Mutating a nanobody against a Salinigranum HalOD1 protein

The target is a HalOD1 output domain-containing protein from Salinigranum, and the sequence used may be a single domain of it. The binder is a 121-residue nanobody. Nothing here is measured in an experiment: all structures and binding effects are computational predictions.

Target sequence: MNTTGTAHVRQDDTVLVTRSFTDEQPSKSILHAFAELDVDLFGTEELLADVVDPDALDELLRTADGRIRASMVLWDHPVVVTSDVVRVFDPATDGE

Starting nanobody: QVQLVESGGGSVQAGGSLRLSCAASGYTSGILQMAWFRQAPGKGDERVAVITRSSGRANYADSVKGRFTISQDNAKNTVYLQMNSLKPEDTALYYCASLSWDPFDRPITNWGQGTQVTVSS

This is the structural model for those sequences.
Amino acid sequence: MNTTGTAHVRQDDTVLVTRSFTDEQPSKSILHAFAELDVDLFGTEELLADVVDPDALDELLRTADGRIRASMVLWDHPVVVTSDVVRVFDPATDGE
Amino acid sequence: QVQLVESGGGSVQAGGSLRLSCAASGYTSGILQMAWFRQAPGKGDERVAVITRSSGRANYADSVKGRFTISQDNAKNTVYLQMNSLKPEDTALYYCASLSWDPFDRPITNWGQGTQVTVSS
Repeated sequence: MNTTGTAHVRQDDTVLVTRSFTDEQPSKSILHAFAELDVDLFGTEELLADVVDPDALDELLRTADGRIRASMVLWDHPVVVTSDVVRVFDPATDGE
Repeated sequence: QVQLVESGGGSVQAGGSLRLSCAASGYTSGILQMAWFRQAPGKGDERVAVITRSSGRANYADSVKGRFTISQDNAKNTVYLQMNSLKPEDTALYYCASLSWDPFDRPITNWGQGTQVTVSS
């Protein structure tokens, strides 16, 4: 099927948060990025650790010399994180 | 562990104002957000307002937008809820909550005991 399905696979269409960081662990930067969203995080039972080992993520990105980015879904949002930036995306396309 | 103590509740006539305070103590360095919730008789809990500690950004329930303001004084580890133009339907137990993510990346929610707000017509 040609192009009808591409809208739901284009995760870069809407970025809700971009957070740059320098002396912060990537796992903590992910949490800070979500704290800035209008998402009800109170009472949630889902953990970053349910998705990825936070210590392993931090060590991987620290040692990769900028050559790796990690992608995951956390709290119903796509997330892309590197050693110095995290982006949180809208789960639905709404025009950026 | 975070401890939260609310104050400022009371009785007021419709159209009046009240200011609630919530003082946080204990391990406060990991707090990411503070919030006010309310529970009215016969209803479930409603998140009234949230403030993100690092940015000061606030978000409100539709039912209170334009009337309530959440603010913070981080030097005192205290958040406030200024409630203006109060209506009888604002009558509820108001309680404070904090959201922390500690070094183990667990979301930890702490709840206060609450302070009663009663708005008479």

Residues are numbered sequentially along each chain, without an antibody numbering scheme. The starting design sits against a target helix bearing Leu31, Ala35 and Glu36 and the loop that follows it. The target's Phe42, in that loop, is surrounded by the binder's Gln33 and Ala35 from CDR1, Phe37 from the framework, and Ala97, Leu99 and Thr109 from CDR3. Nearby, the binder's Trp101 lies against the target's Leu31, Leu41 and Trp75. The binder's Gln33, Thr52 and Arg57 make hydrogen bonds to the backbone of the helix, and its Arg47 forms a salt bridge with the target's Asp40.

In each round a script mutates the reference, meaning the best design so far, and the variant is compared with it.

Round 1 makes L99F and D105W, both in CDR3. The predicted interaction with the target is unaffected. In the reference, Leu99 rests against the target's Leu41 and Phe42, while Asp105 only grazes its Leu47. Both replacements add aromatic bulk, but the variant cannot be placed reliably, so there is no telling where the rings go. The starting design remains the reference.

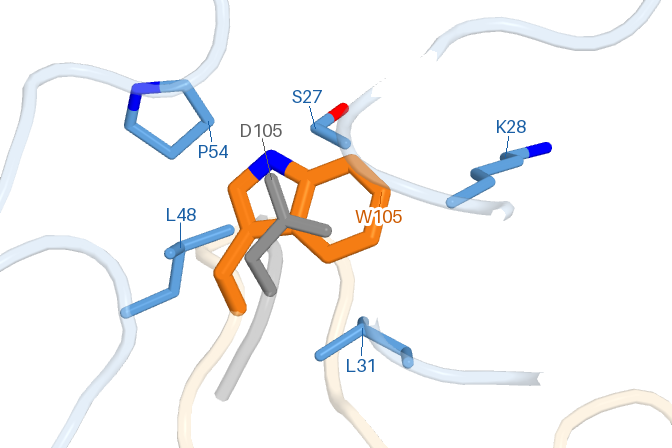
D105W near the target's Ser27, Lys28, Leu31, Leu48 and Pro54, with the old side chain in gray, the new one in orange and target residues in blue. These views use one predicted model apiece and draw its polar contacts as dashes; the text follows the consensus of the predictions, so the two can differ.

In round 2, with Q33I in CDR1, predicted binding holds steady. Gln33 hydrogen-bonds to the backbone of the target's Ala35 and lies against that residue and Phe42. An isoleucine side chain could offer nonpolar contact but no hydrogen bond. Its modelled placement is too uncertain to show whether such a trade occurs, and the mutation is not kept.

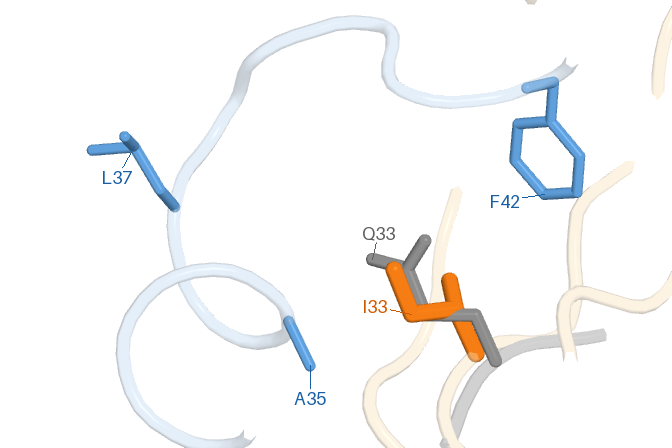
Q33I with the target's Ala35, Leu37 and Phe42.

Round 3 evaluates A35P, also in CDR1. This binder is expected to bind about as strongly as the reference. The binder's Ala35 touches the target's Phe42, whereas proline finds no lasting contact. The binder's Gln33 and Phe37 also leave Phe42, and its Arg47 stops leaning on Asp40. In exchange, its Trp111 reaches Phe42 and its Pro103 reaches Lys28. The losses and gains may roughly cancel, and the reference stays.

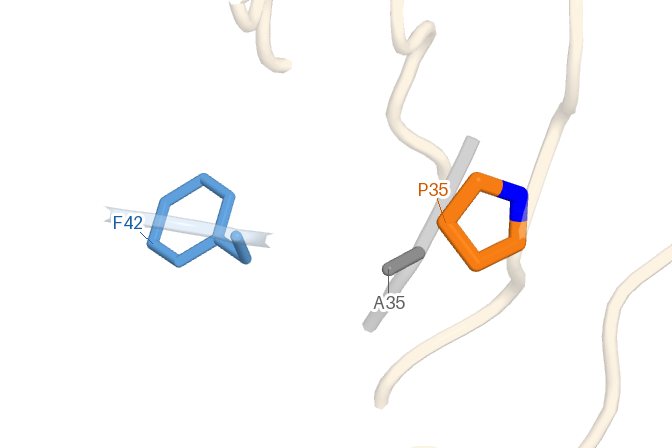
A35P beside the target's Phe42.

The round 4 variant, T52V in CDR2, is predicted to be strongly affinity-enhancing. Thr52 sits on the target's Ala35 and Glu36 and hydrogen-bonds to the Ala35 backbone. Valine has nearly the same shape, with a methyl in place of the hydroxyl, and only brushes those residues. The gains appear elsewhere: the binder's Gln33 and Thr109 form hydrogen bonds to the target backbone at Leu37 and Gly43, respectively, and its Pro107 meets Trp75. Giving up a local hydrogen bond may let the whole binding face settle better. T52V is carried forward in the new reference.

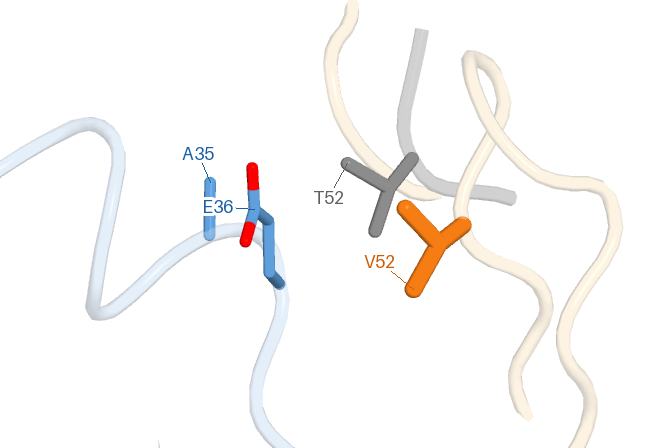
T52V next to the target's Ala35 and Glu36.

For binding to the target, round 5's N59D is predicted to be harmful. Asn59, in CDR2, lies against the target's Asp38. Aspartate is about the same size but puts a negative charge beside another, and the binder's Arg47 loses the salt bridge it makes with Asp38 in the reference. Repulsion on this acidic stretch is the likely cause, and Asn59 is retained.

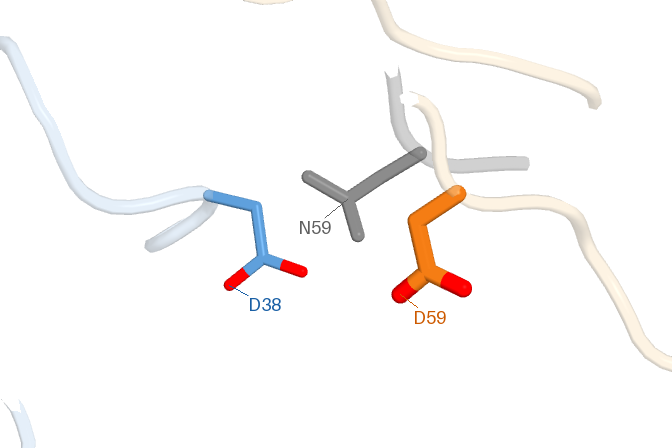
N59D beside the target's Asp38.

Round 6 brings us to A97L with D105N, both in CDR3. The pair hurts predicted binding badly. In the reference, Ala97 touches the target's Phe42, and Asp105 now lies on Leu31 and forms a salt bridge with Lys28. Leucine may crowd Phe42, and neutral asparagine cannot keep the salt bridge. The variant has no dependable pose, however, and the two effects cannot be separated. Both mutations are dropped.

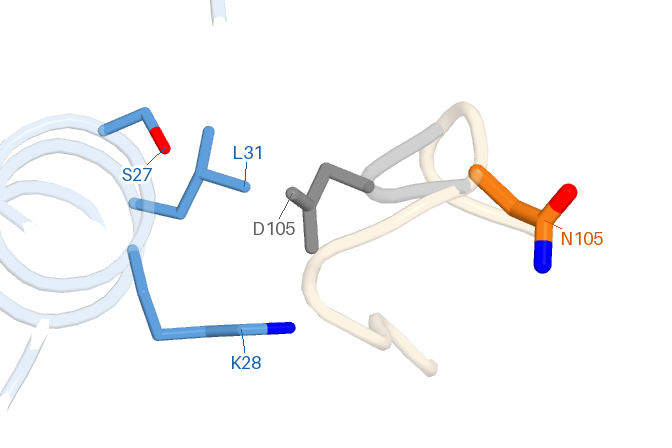
D105N, with the variant laid onto the earlier design's pose, near the target's Ser27, Lys28 and Leu31.

Round 7 combines Q33Y in CDR1 with N59D in CDR2. The modelled interaction with the target suffers greatly. Gln33 in the reference bonds to the backbone of the target's Ala35 and Leu37 and touches Phe42, while Asn59 rests on Asp38. No trustworthy placement emerges for the variant. Since N59D alone costs less, tyrosine probably adds to the damage, perhaps because its rigid ring cannot reproduce the glutamine's hydrogen bonds. The reference is unchanged.

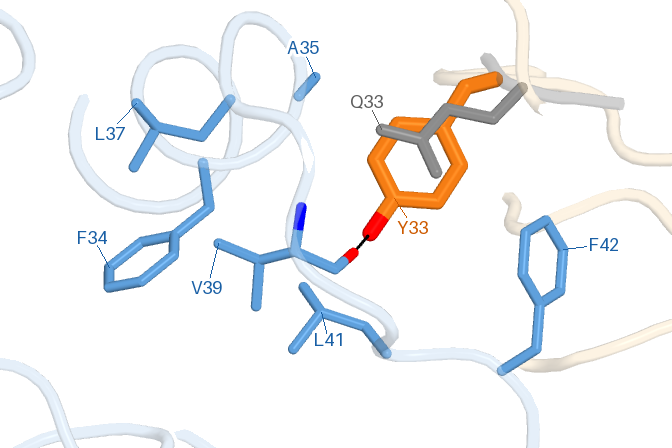
Q33Y among the target's Phe34, Ala35, Leu37, Val39, Leu41 and Phe42.

In round 8, with W101L in CDR3, predicted binding improves. Trp101 lies against the target's Leu31 and Leu41, and the smaller leucine keeps both partners. Around it, the binder's Leu32 gains contact with His32, its Ser55 hydrogen-bonds to Glu36, and its Pro103 reaches Ser27. The binder's Gln33 lets go of the Leu37 backbone and Phe42, and its Asp105 leaves Leu31. This nonpolar patch apparently does not need the full bulk of tryptophan. The variant, carrying T52V and W101L, becomes the reference.

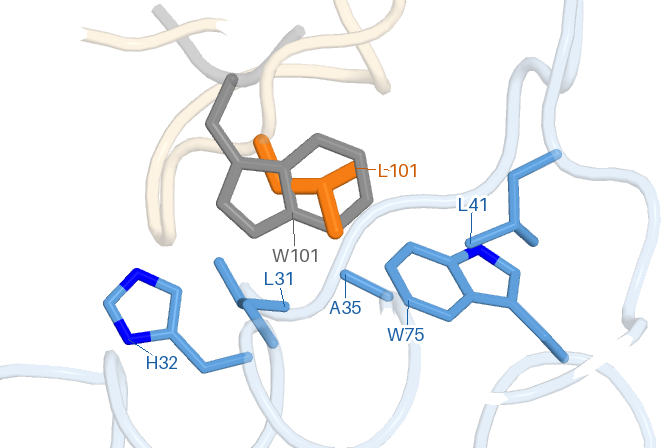
W101L with the target's Leu31, His32, Ala35, Leu41 and Trp75.

Round 9 evaluates S98G with I108V, both in CDR3. This binder is expected to bind more weakly than the reference. Position 98 makes only glancing contact with the target's Phe42 as either serine or glycine, and neither residue at 108 holds on to the target. Elsewhere, the binder's Leu101 leaves Leu41, Pro103 leaves Ser27, and Ser55 loses its bond to Glu36. New contacts with the target's Phe42, Lys28 and Leu47 do not seem to compensate. The pair is set aside.

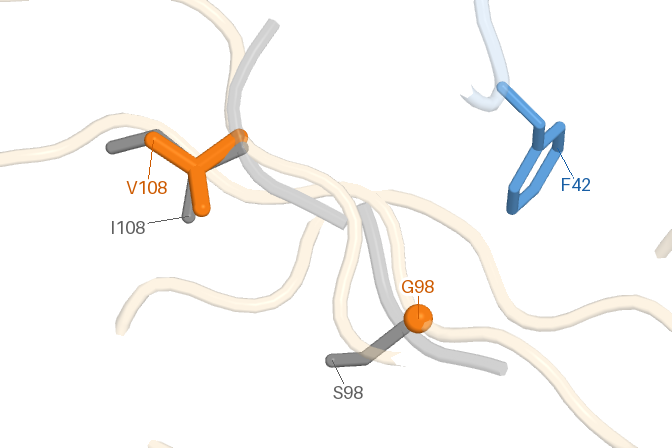
S98G and I108V, with the target's Phe42.

The round 10 variant, S98G alone, is predicted to be affinity-lowering. Glycine skims the target's Phe42 just as serine does, and no other contact changes, so the contacts do not explain the result. Glycine may make the base of CDR3 more flexible. The reference keeps Ser98.

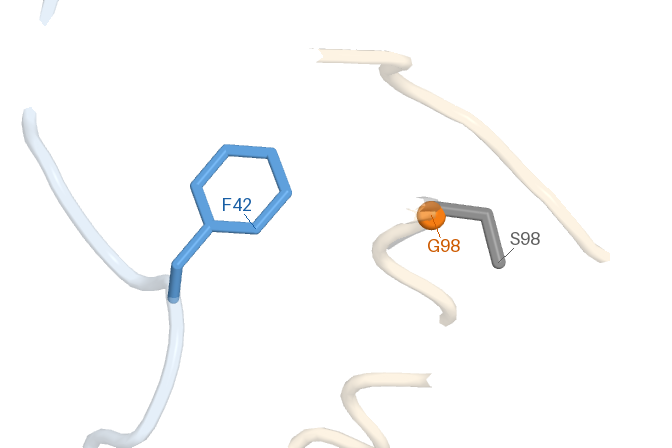
S98G near the target's Phe42.

For binding to the target, round 11's I108V alone is predicted to be detrimental. Neither side chain makes a persistent contact with the target. Even so, the binder's Leu101 trades Leu41 for Trp75, its Pro107 picks up Leu47, and its Arg57 loses a hydrogen bond to the Glu36 backbone. The methyl group that valine lacks may help support CDR3 from within the nanobody. Ile108 stays.

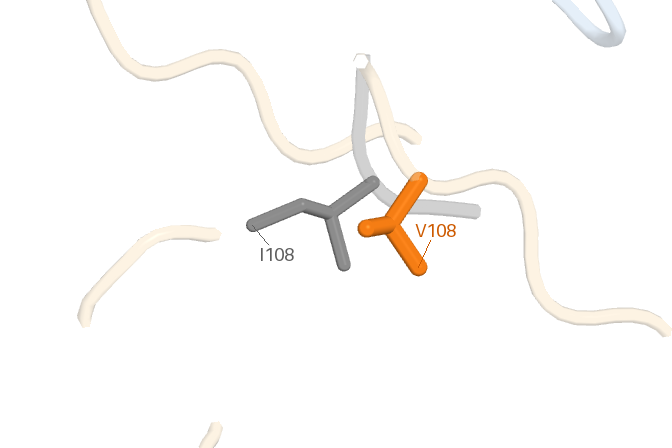
I108V, with no target residue close enough to be drawn.

Round 12 turns to L99H with T109S in CDR3. Together they hurt predicted binding severely. Leu99 covers the target's Leu41 and Phe42, but the more polar histidine only brushes Leu31. Thr109 touches Phe42 and bonds to the Gly43 backbone, and serine does neither despite keeping a hydroxyl. The binder's Arg47 and Val50 also come off Phe42, and its Leu101 comes off Leu41. Although Arg57 gains a salt bridge to the target's Glu36 and Leu32 reaches its Leu31, the loosened enclosure of Phe42 probably matters more. Neither mutation can be blamed separately, and neither is kept.

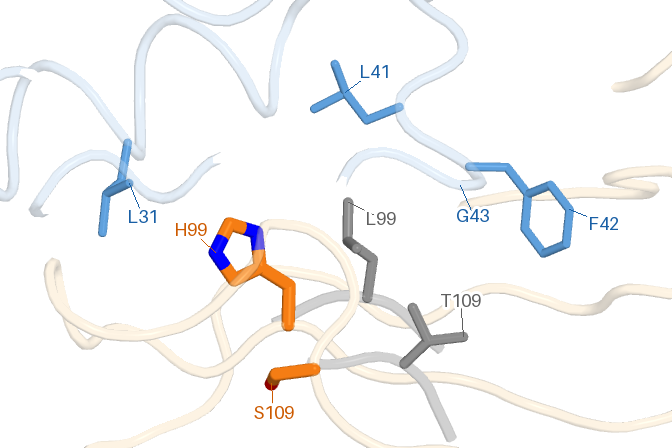
L99H and T109S with the target's Leu31, Leu41, Phe42 and Gly43.

Round 13 pairs D102I with T109G in CDR3. The computed interaction with the target suffers heavily. Position 102 hardly reaches the target's Leu31 before or after. Glycine at 109 loses the threonine's hold on Phe42 and Gly43, while the binder's Arg47 and Val50 again leave Phe42, and Arg47 also comes off Asp40. The resemblance to round 12 suggests that Thr109 matters, though neither round changes it alone. The reference stands.

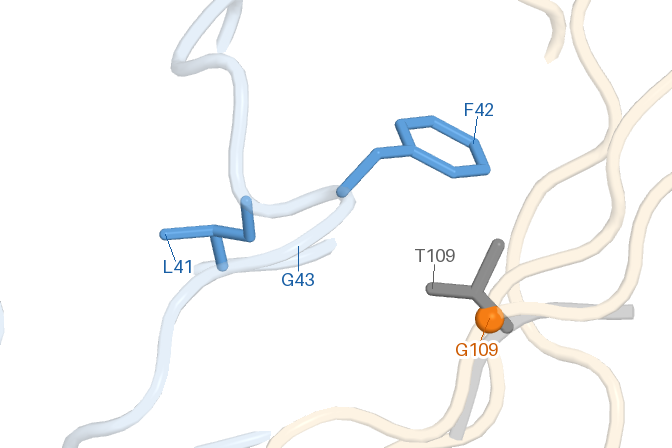
T109G near the target's Leu41, Phe42 and Gly43.

In round 14, with P103L in CDR3, predicted binding weakens. In this reference, Pro103 nestles among the target's Ser27, Lys28, Leu31 and Pro54 and makes a backbone-to-backbone hydrogen bond with Ala49. Leucine keeps none of this. The binder's Val52, Ser55 and Leu101 also lose their links to Ala35, Glu36 and Leu41, respectively, although Gln33 gains Phe42 and Asp105 gains Lys28. Proline restricts the backbone and may hold the tip of the loop in a shape that fits. It is retained.

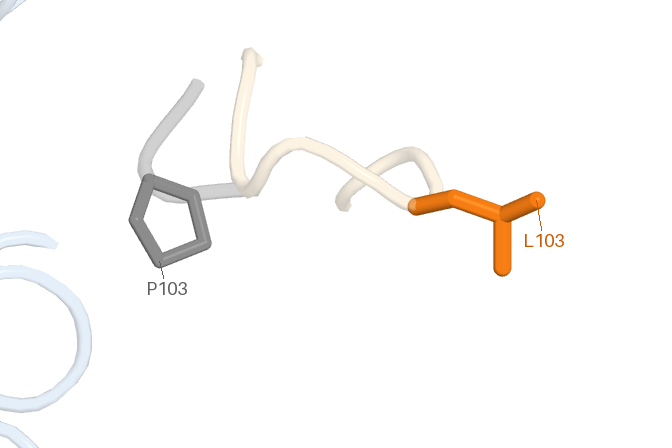
P103L, with the old binder laid onto the new pose and no target residue close enough to be drawn.

Round 15 evaluates F104M with D105L in CDR3. This binder is expected to bind less tightly than the reference. Phe104 lies against the target's Pro54 and Asp55, and flexible methionine finds no stable partner. Asp105 merely grazes Leu47 in this reference, whereas leucine settles on Ser27 and Lys28, the residues that the binder's Pro103 now loses. The binder's Arg106 gains Leu47, but its Leu101 leaves Leu41. The loop seems to rearrange unprofitably, and both mutations are discarded.

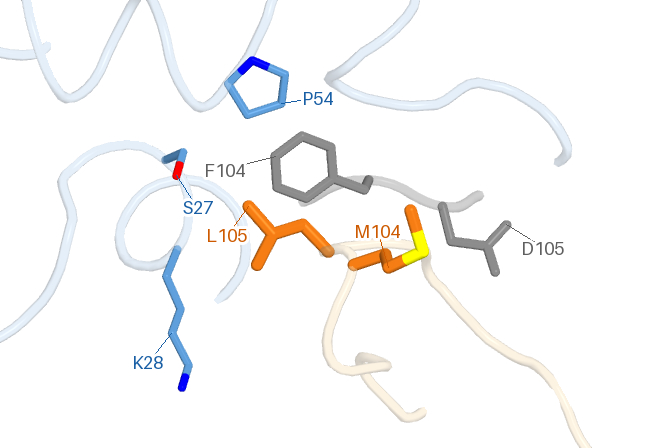
D105L and F104M, with the old binder laid onto the new pose, near the target's Ser27, Lys28 and Pro54.

The round 16 variant, A35G in CDR1, is computed to be affinity-lowering. Removing the alanine's methyl group removes its contact with the target's Phe42, and the binder's Arg47 loses the ring too. Proline also gives up the direct contact in round 3 without a net cost, but it does so in an earlier reference and gains other contacts. Glycine gains none, which may explain the difference. The binder keeps Ala35.

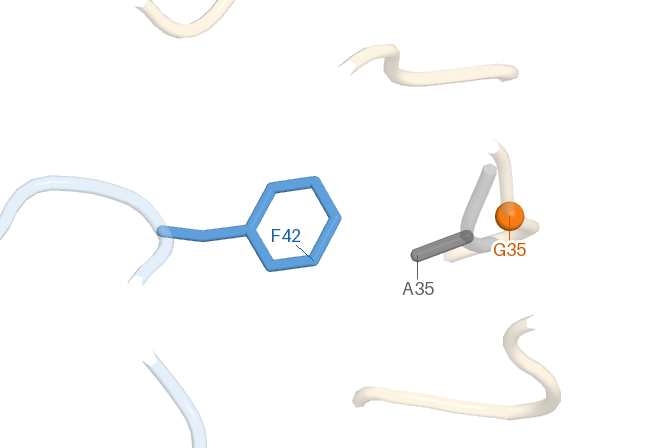
A35G beside the target's Phe42.

For binding to the target, round 17's P103W is predicted to be harmful. Despite its large surface, tryptophan finds no enduring contact where proline meets the target's Ser27, Lys28, Leu31, Ala49 and Pro54. The binder's Val52, Ser55 and Leu101 lose the same contacts as with P103L, while its Gln33 moves onto the target's Ala35 and Phe42. Such similar results from different side chains suggest that the problem is the loss of proline. The reference is unchanged.

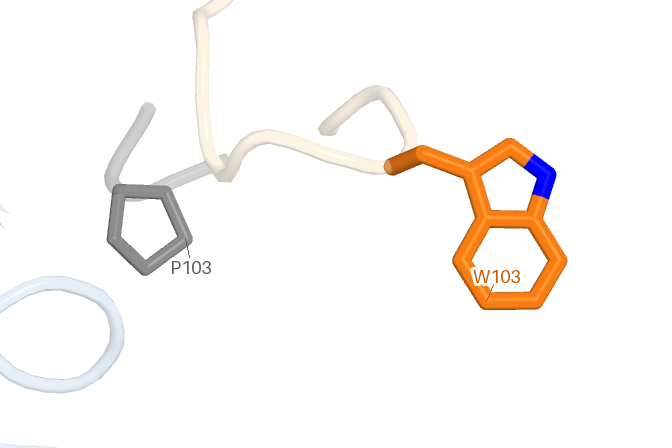
P103W, with the old binder laid onto the new pose and no target residue near enough to be drawn.

Round 18 brings L99I with P103V in CDR3. The combination hurts predicted binding greatly. It puts β-branched side chains in place of both the leucine on the target's Leu41 and Phe42 and the proline by its Ser27 and Lys28. The variant cannot be positioned with confidence, so its contacts are unknown. The result agrees with the other Pro103 replacements, but the share due to L99I cannot be determined. Neither is kept.

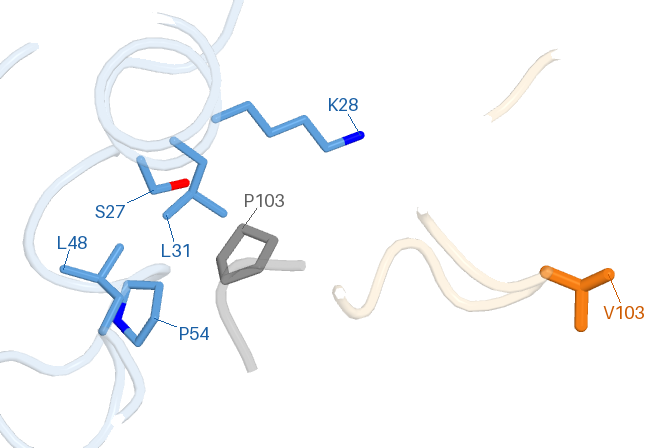
P103V, with the variant laid onto the earlier design's pose, near the target's Ser27, Lys28, Leu31, Leu48 and Pro54.

Round 19 combines S98G with L101F in CDR3. The predicted interaction with the target benefits. Position 98 still only skims the target's Phe42. Phe101 keeps the leucine's contacts with the target's Leu31 and Leu41 and extends to Trp75. The binder's Gln33 regains the Leu37 backbone and Phe42, and the backbone of its Pro103 bonds to Lys28, while Leu32, Val52 and Ser55 give up their contacts with the target's His32, Ala35 and Glu36. Because S98G alone is unfavorable in the same reference, the gain probably comes from phenylalanine, which may span the patch with less bulk than tryptophan. L101F is not tested without Gly98. Both mutations are carried forward.

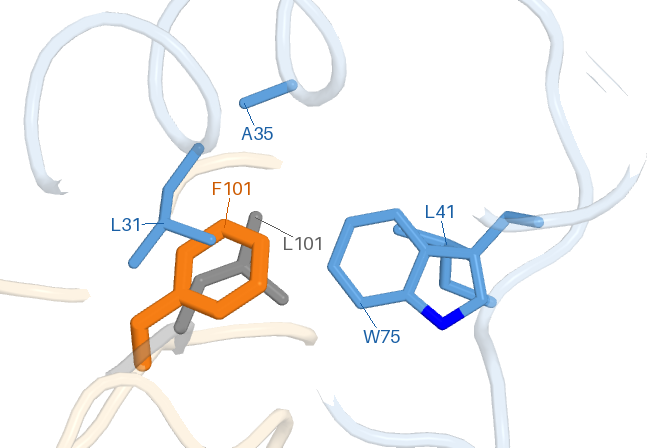
L101F with the target's Leu31, Ala35, Leu41 and Trp75.

This variant is the best design overall. It differs from the start by T52V, S98G and W101F, is predicted to bind far better, and has a confidently modelled interface.

Final nanobody: QVQLVESGGGSVQAGGSLRLSCAASGYTSGILQMAWFRQAPGKGDERVAVIVRSSGRANYADSVKGRFTISQDNAKNTVYLQMNSLKPEDTALYYCAGLSFDPFDRPITNWGQGTQVTVSS

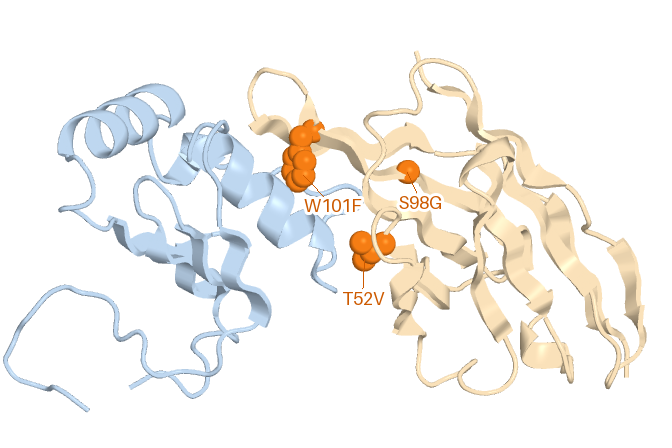
The whole final complex, with the target in pale blue, the binder in pale orange and the side chains that differ from the start as orange spheres.

Against this target, the predictions favor a binder that encloses Phe42. The final design does so with Gln33, Ala35, Phe37, Val50, Ala97, Leu99, Thr109 and Trp111. Alanine does better than glycine at binder position 35. Keeping Ala97, Leu99 and Thr109 looks prudent, though they are only ever changed alongside other mutations. The neighboring patch of the target's Leu31, Leu41 and Trp75 favors a hydrophobic side chain at binder position 101, where leucine improves on tryptophan and phenylalanine appears better still.

Around that core, the predictions favor valine over threonine at binder position 52, beside the end of the target's helix, with Gln33, Arg57 and Thr109 supplying hydrogen bonds to the target backbone. Charges are best kept complementary, with the binder's Arg47 facing Asp38 and Asp40, its Asp105 facing Lys28, and neutral Asn59 beside Asp38. The changes to avoid are a negative charge at binder position 59, replacement of Pro103, and trimming of Ile108, which seems to matter even without touching the target. Gly98 is present in the best design, but on its own it is predicted to weaken binding.